# Side-chain swaps in a minibinder against a single-stranded DNA-binding protein

A lone polar residue, a glutamine, interrupts a run of two isoleucines and two leucines near the C-terminus of the target, a single-stranded DNA-binding protein from Alphaproteobacteria. This strand, its flanking loops and a nearby helix form the site approached by a 91-residue minibinder, mainly through its first two helices.

Target sequence: MRISKGKRGFKPTPETIFQSLTLAHDGRSFQGNFDMNRFTLLGNLGSDAAIHSKTNANGEDYEFAMLNLAVTTPEGQGKTRTDWFSIAVFQPHLVDLMKKYGTKGKKLLVEGEMVRSTEGEGEDRRDITKFRIGYGGIIQLLSPSNNASSSEA

Starting binder: DRARRELRRFLRTAALVLAAIEDEEDRVETARLSFIDLPYILRHLRFSPREGRRAVARLRAIARAAGLDGEEQRRLFRREARRLLREVFGE

The two are predicted to dock like this:
Amino acid sequence: MRISKGKRGFKPTPETIFQSLTLAHDGRSFQGNFDMNRFTLLGNLGSDAAIHSKTNANGEDYEFAMLNLAVTTPEGQGKTRTDWFSIAVFQPHLVDLMKKYGTKGKKLLVEGEMVRSTEGEGEDRRDITKFRIGYGGIIQLLSPSNNASSSEA
Amino acid sequence: DRARRELRRFLRTAALVLAAIEDEEDRVETARLSFIDLPYILRHLRFSPREGRRAVARLRAIARAAGLDGEEQRRLFRREARRLLREVFGE
């Protein structure tokens, strides 16, 4: 009855190793809290960063930026696809970076979080996924020419 | 410490990006742009001048590890480091 021989199905993947190192490096307790919410995108701004002003519930003005990031990937048969991501930037220092350097065509690596939001009323209500660069988010400027995103064979 | 983790994440990402860039001119320019990115992080996280100099030294070491270790390149990044520290700390 006892067949204790494990299969060879436990080979770690790079993602598994990376996640383990990230969690251990963070130094947090892992009992009962293992969730992760992160995106990473590398692409080009399709337009200048749009800077918006709003007022919070305390009457304080704040700025945020909206990015329209074009990410082009292979689709097969020699074709590519371009996906457009609308990304909200809420960290003030990254808003300031986008005000000065967030021009059309700029190549960016961005990291942030996804949130679910309900928009519309009644029958027009829908759940959408929003991309935002909040606490702990990253924007890095890249050279727009022959960087690693070039897929030349 | 949150500030240190955010800076660490930025530097780790910069290292990964530079390692992935095959073209040296693109790699040099991207490294230079990292010196434009970094002051926004240092100012936001309210790092001391000593911590700022340490972060800059790490970014320069990252560039060298990415093969950007020629005399002209070292001089470029030293100039960028000086400009950065002046911009953030008034030095």
């Amino acid at each position: 009855m006892r067949i204790s021989k494990g299969k060879r199905g436990f080979k770690p993947t790079p993602e598994t190793i990376f996640q383990s190192l990230t969690l251990a490096h963070d130094g947090r307790s892992f009992q009962g809290n293992f969730d992760m919410n992160r995106f990473t995108l590398l692409g080009n701004l399709g337009s200048d960063a749009a800077i918006h002003s709003k007022t919070n519930a305390n009457g304080e003005d704040y700025e945020f930026a909206m990015l329209n990031l074009a990410v082009t990937t292979p689709e097969g048969q020699g074709k590519t696809r371009t996906d457009w991501f609308s990304i909200a930037v809420f960290q003030p220092h990254l808003v300031d970076l986008m005000k000065k350097y967030g021009t059309k065509g700029k190549k960016l690596l961005v990291e942030g979080e996804m949130v679910r939001s309900t928009e519309g009323e009644g029958e027009d209500r829908r759940d959408i996924t929003k991309f935002r660069i909040g606490y702990g988010g990253i924007i890095q400027l890249l050279s727009p020419s022959n960087n690693a995103s070039s897929s030349e064979a | 410490d949150r500030a240190r983790r955010e800076l660490r994440r930025f530097l780790r990402t910069a290292a990964l990006v530079l390692a992935a860039i095959e073209d040296e001119e693109d790699r040099v320019e991207t490294a230079r742009l990292s010196f434009i990115d970094l002051p926004y992080i240092l100012r936001h996280l309210r790092f001391s001048p000593r911590e700022g100099r340490r972060a800059v030294a790490r970014l320069r070491a990252i560039a060298r590890a990415a093969g950007l270790d020629g005399e002209e390149q070292r001089r470029l990044f030293r100039r960028e480091a000086r400009r950065l520290l002046r911009e953030v700390f008034g030095e």

All structures and outcomes here come from computational prediction, and none is measured. Each variant is compared with the reference, the best design up to that point, and every swap is made in the binder.

## 1. Ala14Leu, Asp23Phe and Ile41Leu

Ala14 in helix 1 grazes the target's Gln140, Ile41 in helix 2 grazes its His93, and Asp23, in the loop between the helices, has no lasting contact. The variant is a far poorer predicted binder, with no reliable placement on the target. Added bulk at 14 or 23 may be disruptive, but the sparse original contacts do not explain the loss.

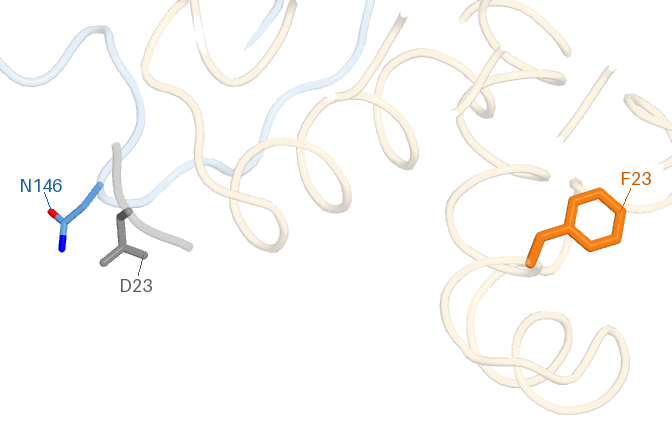
Asp23Phe near target Asn146, overlaid on the reference pose, with the old side chain gray, the new one orange and target residues blue. Dashes in these pictures mark polar contacts in a single prediction; the text follows the consensus of the predictions, so the two can differ.

## 2. Asp26Ser and Ile36Tyr

In helix 2, Asp26 hydrogen-bonds to the target's Ser143 and Ser145 and to the backbone of Asn146 and Asn147, while Ile36 rests against target Tyr101. The result is a much poorer predicted binder whose position is uncertain. Serine may be too short to sustain that network, and tyrosine too large for the isoleucine's place.

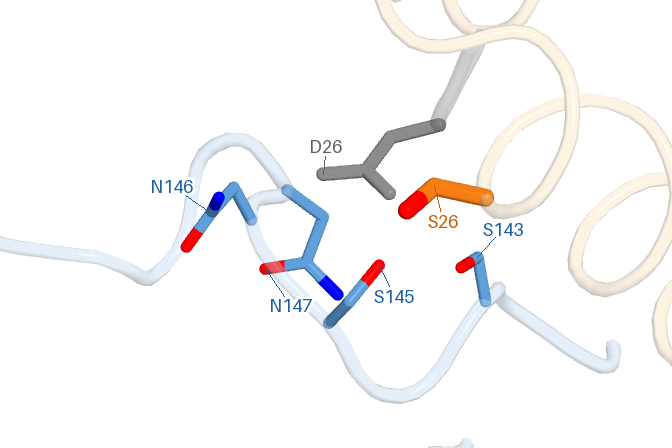
Asp26Ser overlaid on the reference pose beside target Ser143, Ser145, Asn146 and Asn147.

## 3. Arg2Gln and Leu33Thr

Arg2, at the start of helix 1, lies against the target's Tyr135, and Leu33 in helix 2 covers its Leu141 and Leu142. These swaps give a far poorer predicted binder with no dependable pose. Threonine, being smaller, more polar and less suited to a helix, plausibly weakens the leucine cluster, although Arg2Gln could contribute.

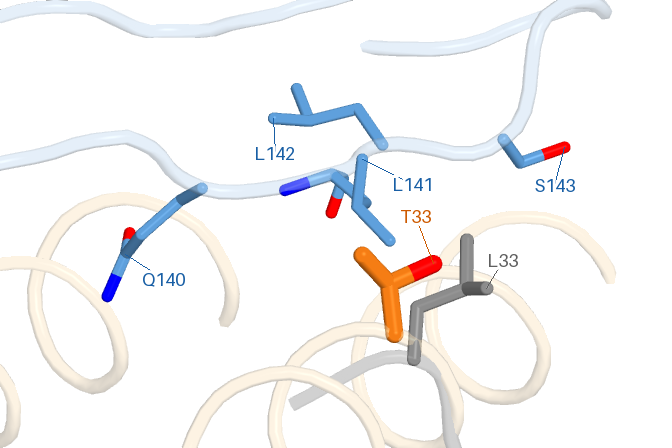
Leu33Thr overlaid on the reference pose beside target Leu141 and Leu142.

## 4. Asp26Ser and His44Phe

Asp26 bonds to the target loop from Ser143 to Asn147, and His44 in helix 2 leans on target His93. This variant is a poorer predicted binder, and its pose shifts. Phe44 meets the target's Pro92 and His93, but Ser26 only brushes Ser143 and Asn146, so lost hydrogen bonds are a likely cost. Because Asp26Ser permits a pose here, Ile36Tyr probably added to the loss in variant 2.

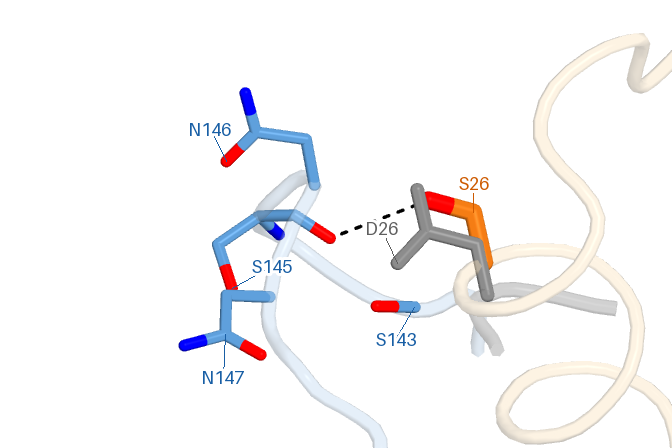
Asp26Ser beside target Ser143, Ser145, Asn146 and Asn147.

## 5. Leu16Arg, Val28Ala and Tyr40Phe

Leu16 in helix 1 and Val28 in helix 2 have no regular target partners, whereas Tyr40 in helix 2 sits against the target's Asp96, Leu97 and Tyr101. The three swaps yield a better predicted binder, which becomes the reference.

In a shifted pose, Arg16 forms a salt bridge with target Glu111, and Phe40 keeps the tyrosine's partners and adds Lys100. Ala28 makes no lasting contact, and binder Asp26 loses its hydrogen bond to target Ser145. The new charge pair or a better-seated ring without its hydroxyl could account for the gain.

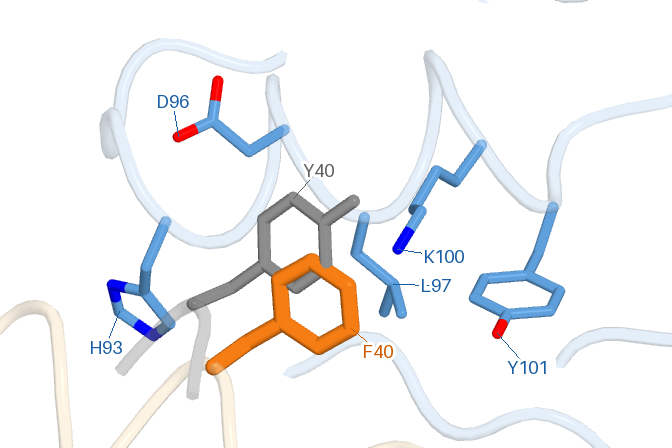
Tyr40Phe among target Asp96, Leu97, Lys100 and Tyr101.

## 6. Phe40Ile and His44Leu

Phe40 spans the target's Asp96, Leu97, Lys100 and Tyr101, and His44 now touches both Pro92 and His93 of the same target helix. With both rings replaced, the design is a far poorer predicted binder and has no reliable pose. Branched aliphatic side chains may cover this surface less well than flat rings.

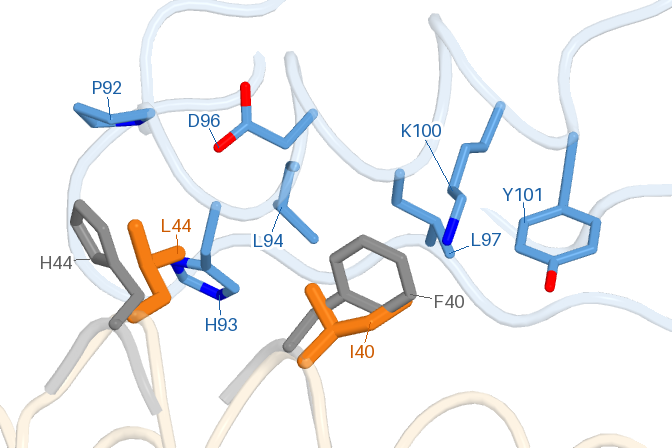
Phe40Ile and His44Leu overlaid on the reference pose beside target Pro92, His93, Leu97 and Tyr101.

## 7. Arg5Ile, Glu6Gly and Arg8Lys

All three positions lie early in helix 1. Arg5 rests on the target's Asp26, which Arg8 grazes, and Glu6 lightly touches target Gln91, His93, Tyr135 and Gly136. Predicted binding is about the same, so the reference stays. The pose shifts, Ile5 settles on target Tyr135, and Gly6 and Lys8 have no lasting partners. Small gains and losses, here and along helix 2, may cancel.

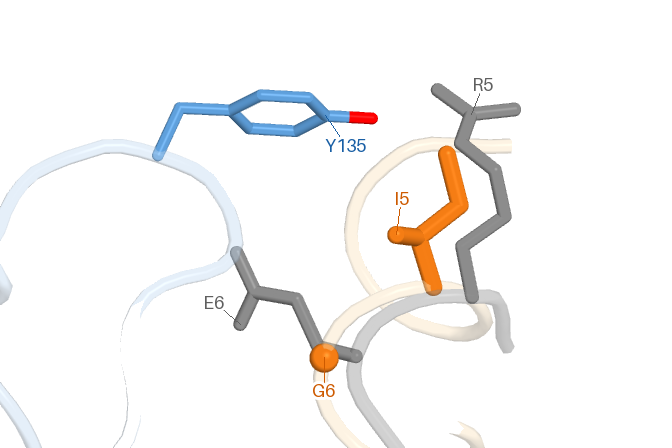
Glu6Gly and Arg5Ile near target Tyr135, with the reference overlaid on the variant's pose.

## 8. Asp23His and Asp37Trp

Loop residue Asp23 has no regular partner, but Asp37 in helix 2 packs against the target's Leu141 and hydrogen-bonds to its backbone. The variant is a much poorer predicted binder that cannot be placed with confidence. Tryptophan lacks a side-chain oxygen to accept a hydrogen bond and may also crowd the strand, though its effect is not isolated.

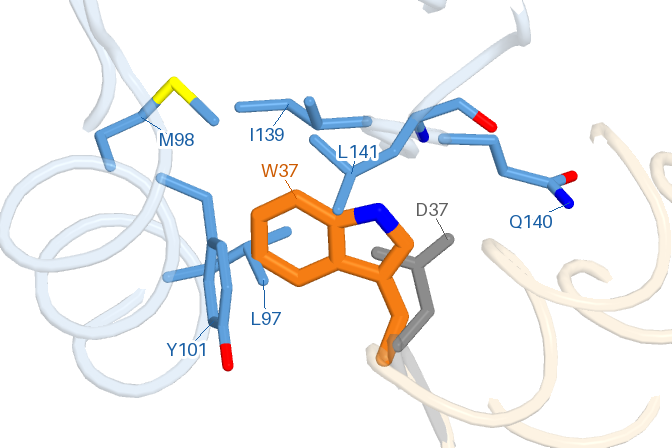
Asp37Trp overlaid on the reference pose among target Leu97, Tyr101, Gln140 and Leu141.

## 9. Asp23Glu, Ser34Val and Asp37Glu

Asp23 again offers no stable contact, Ser34 in helix 2 skims the target's Gln140, and Asp37 holds the backbone of target Leu141. Although two swaps conserve charge, this is a far poorer predicted binder with an unresolved pose. Glutamate at 37 might push its charge into nonpolar surroundings, or valine might fit badly beside the target glutamine.

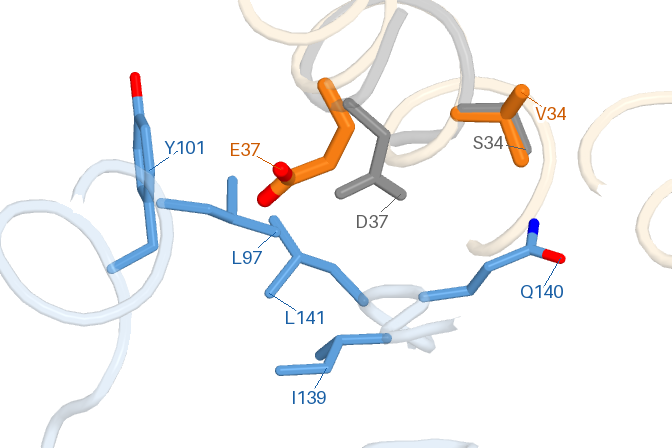
Asp37Glu and Ser34Val overlaid on the reference pose beside target Ile139, Gln140 and Leu141.

## 10. Arg5Lys, Phe10Tyr and Asp23Gly

Arg5 touches the target's Asp26, Phe10 in helix 1 lies against its Gln140, and Asp23 has no steady partner. The variant is a comparable predicted binder and is not carried forward. Despite a shift in pose, Tyr10 keeps the contact with target Gln140, while Lys5 and Gly23 make no lasting ones. Either ring seems to serve at 10, and aspartate appears dispensable at 23.

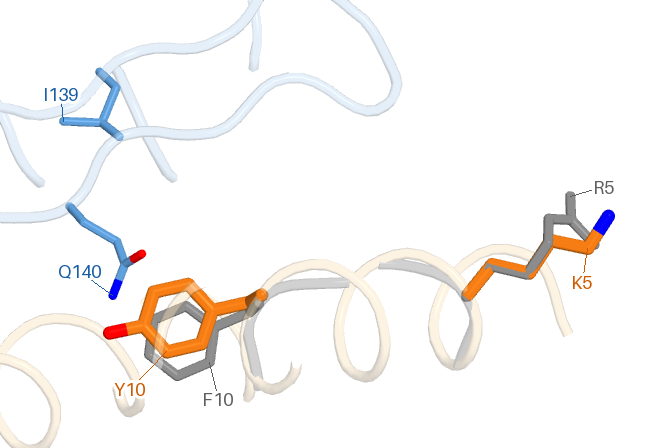
Phe10Tyr and Arg5Lys with target Ile139 and Gln140, the reference overlaid on the variant's pose.

## 11. Asp26Ala, Leu33Asp and Ser34Leu

Along helix 2, Asp26 touches the target's Ser145, Leu33 covers its Leu141 and Leu142, and Ser34 skims its Gln140. A far poorer predicted binder results, without a trustworthy pose. Placing a carboxylate against two leucines is the most evident chemical penalty, although the other swaps also remove polar groups near the target.

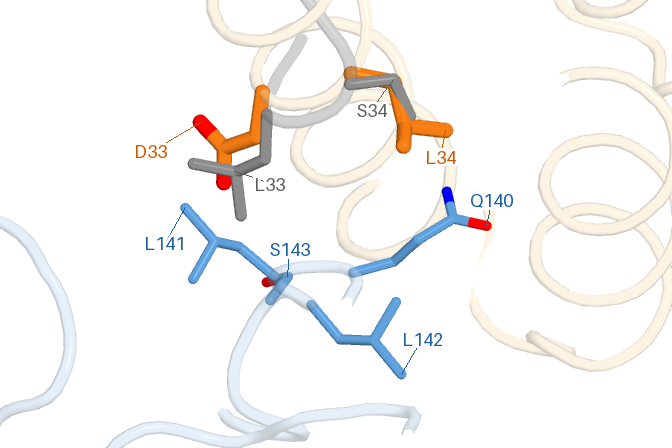
Leu33Asp and Ser34Leu overlaid on the reference pose beside target Gln140, Leu141 and Leu142.

## 12. Ala31Leu and Asp37Gln

Ala31 in helix 2 has no regular target contact, and Asp37 bonds to the backbone of target Leu141. This pair makes a better predicted binder and supplies the new reference.

Gln37 hydrogen-bonds to the backbone of both Ile139 and Leu141 of the target and packs against Leu97, Gln140 and Leu141. Its neutral amide can both donate and accept hydrogen bonds, which suits an exposed strand edge and may explain the contrast with the similarly sized glutamate of variant 9. Leu31 stays off the interface, though it could help by stabilizing the binder.

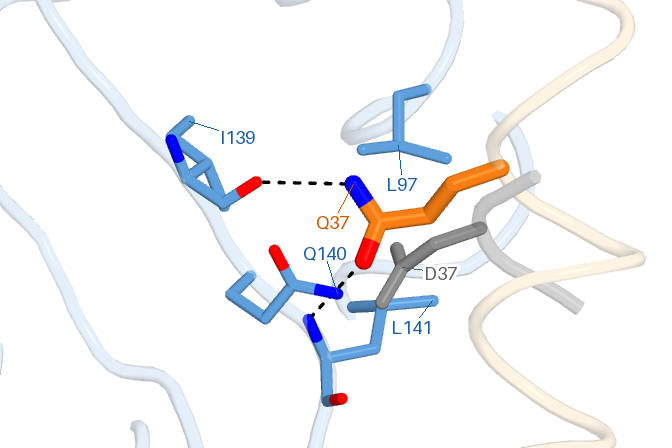
Asp37Gln with target Leu97, Ile139, Gln140 and Leu141.

## 13. Arg2Gln, Arg9Ile and Leu33Asn

Arg2 lies on the target's Tyr135, and Leu33 on its Leu141 and Leu142. Arg9 in helix 1 packs against target Gly136 and Ile138 and bonds to the Gly136 backbone, close to the like-charged target Arg38. The outcome is a poorer predicted binder.

Gln2 keeps its partner, and Ile9 retains the packing but sheds both the hydrogen bond and the nearby repulsion. Asn33 loses target Leu142, while binder Phe10 and Asp26 lose target Gln140 and Ser143, respectively. Together with variants 3 and 11, this suggests that position 33 needs a hydrophobic side chain.

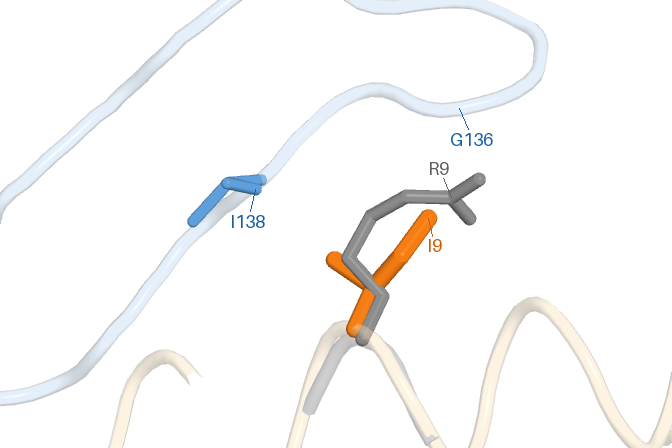
Arg9Ile beside target Gly136 and Ile138, with the reference overlaid on the variant's pose.

## 14. Thr30Leu, Phe40Ile and Ile41Asn

Thr30 in helix 2 packs against the target's Leu142 and bonds to its Ser143 backbone. Phe40 covers the target helix around Leu97 and Tyr101, and Ile41 grazes target His93. The design is a much poorer predicted binder, with no credible placement. Leucine removes the hydroxyl at 30, and the recurrence of Phe40Ile from variant 6 suggests, without proving, that the ring matters.

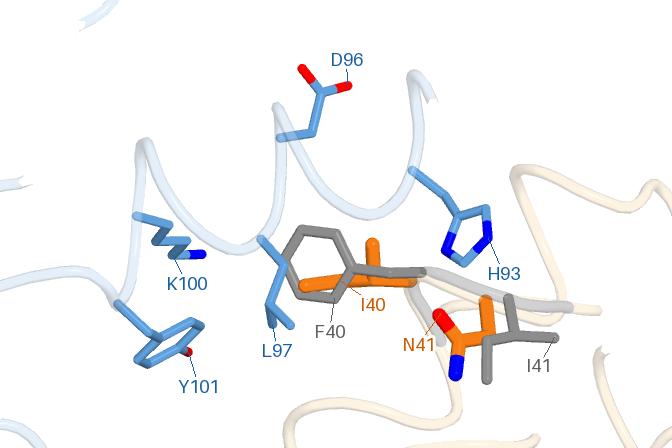
Phe40Ile and Ile41Asn overlaid on the reference pose beside target His93, Leu97 and Tyr101.

## 15. Arg5Asn, Ser34Asp and Leu45Tyr

In the current reference, Arg5 and Leu45, the latter in helix 2, have no stable target partners, and Ser34 only skims target Gln140. The variant is a better predicted binder and takes over as the reference.

Asn5 hydrogen-bonds to the target's Tyr135, Asp34 hydrogen-bonds to its Gln140, and Tyr45 lies against its His93. Binder Ile41 also closes on that histidine, while His44 gives up a hydrogen bond to target Asp96. Each swap adds a contact, so the gain may be shared.

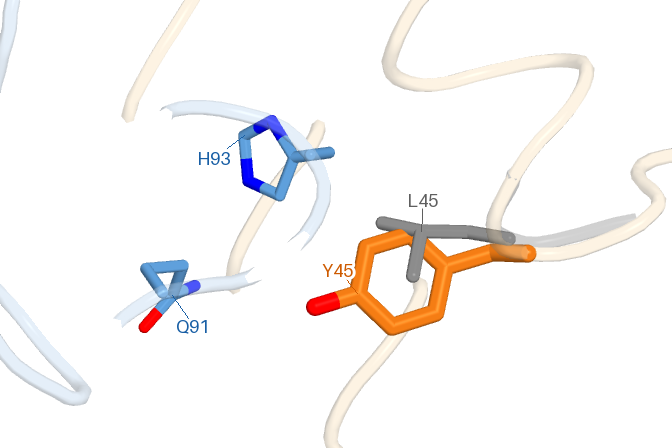
Leu45Tyr near target Gln91 and His93, with the reference overlaid on the variant's pose.

## 16. Glu6Arg and Arg16Lys

Glu6 now hydrogen-bonds to the target's Gln91 and His93, while Arg16 only brushes its Leu21, Ala24 and His25. These swaps produce a poorer predicted binder. Arg6 keeps target Gln91 and reaches Gly136 and the Gly137 backbone but loses His93, and Lys16 has no lasting contact. Binder Ile41 also leaves target His93, and binder Arg9 again approaches target Arg38. Since a variant carrying Gly6 was tolerated earlier, the added positive charge may matter more than the missing glutamate.

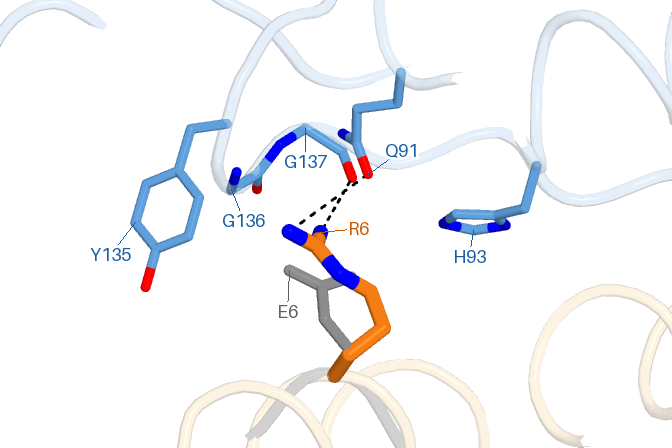
Glu6Arg among target Gln91, His93, Gly136 and Gly137, with the reference overlaid on the variant's pose.

## 17. Val17Tyr, Ala19Trp and Ile41Leu

In helix 1, Val17 packs against the target's Leu142 and Ala19 has no regular partner, while Ile41 rests on target His93. The variant is a poorer predicted binder. Tyr17 contacts target Leu109 instead, Trp19 finds no partner, and Leu41 keeps the histidine. Binder Arg16 regains its salt bridge to target Glu111, but Glu6 loses its bond to target His93. The tyrosine may be too bulky for the valine's place.

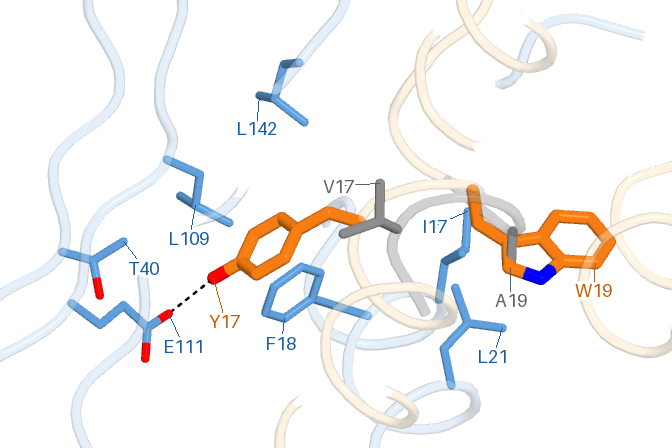
Val17Tyr and Ala19Trp with target Leu21, Leu109, Glu111 and Leu142.

## What the target asks of a binder

Variant 15 is the best design overall, a far better predicted binder than the start, with a confidently modelled interface. It carries Arg5Asn, Leu16Arg, Val28Ala, Ala31Leu, Ser34Asp, Asp37Gln, Tyr40Phe and Leu45Tyr.

Final binder: DRARNELRRFLRTAARVLAAIEDEEDRAETLRLDFIQLPFILRHYRFSPREGRRAVARLRAIARAAGLDGEEQRRLFRREARRLLREVFGE

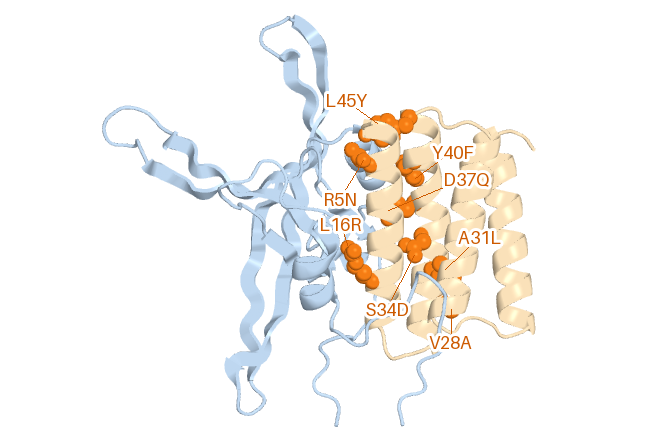
The final complex, with the target pale blue, the binder pale orange and side chains that differ from the start as orange spheres.

Along the target segment from Ile138 to Ser143, the predictions favor nonpolar cover combined with well-placed hydrogen bonds. Binder Leu33 and Val17 cover the target leucines, while Arg9, Thr13 and an aromatic ring at 10 rest on target Ile138 or Gln140. Binder Gln37 and Thr30 bond to the target backbone, and Asp34 to target Gln140.

On the target helix they favor rings and hydrophobic packing, with binder Phe40 over Leu97 and Tyr101, Ile36 beside Tyr101, and Ile41, His44 and Tyr45 around His93. At the periphery, binder Asn5 bonds to target Tyr135 and Glu6 to target Gln91 and His93, although both positions accepted other residues in an earlier reference.

The predictions argue against polar or charged residues at binder position 33, losing the ring at 40, tryptophan or glutamate at 37, nonpolar residues at 34, tyrosine at 17 or 36, and arginine at 6. Because every variant combines swaps, these preferences remain inferences, best supported where they recur.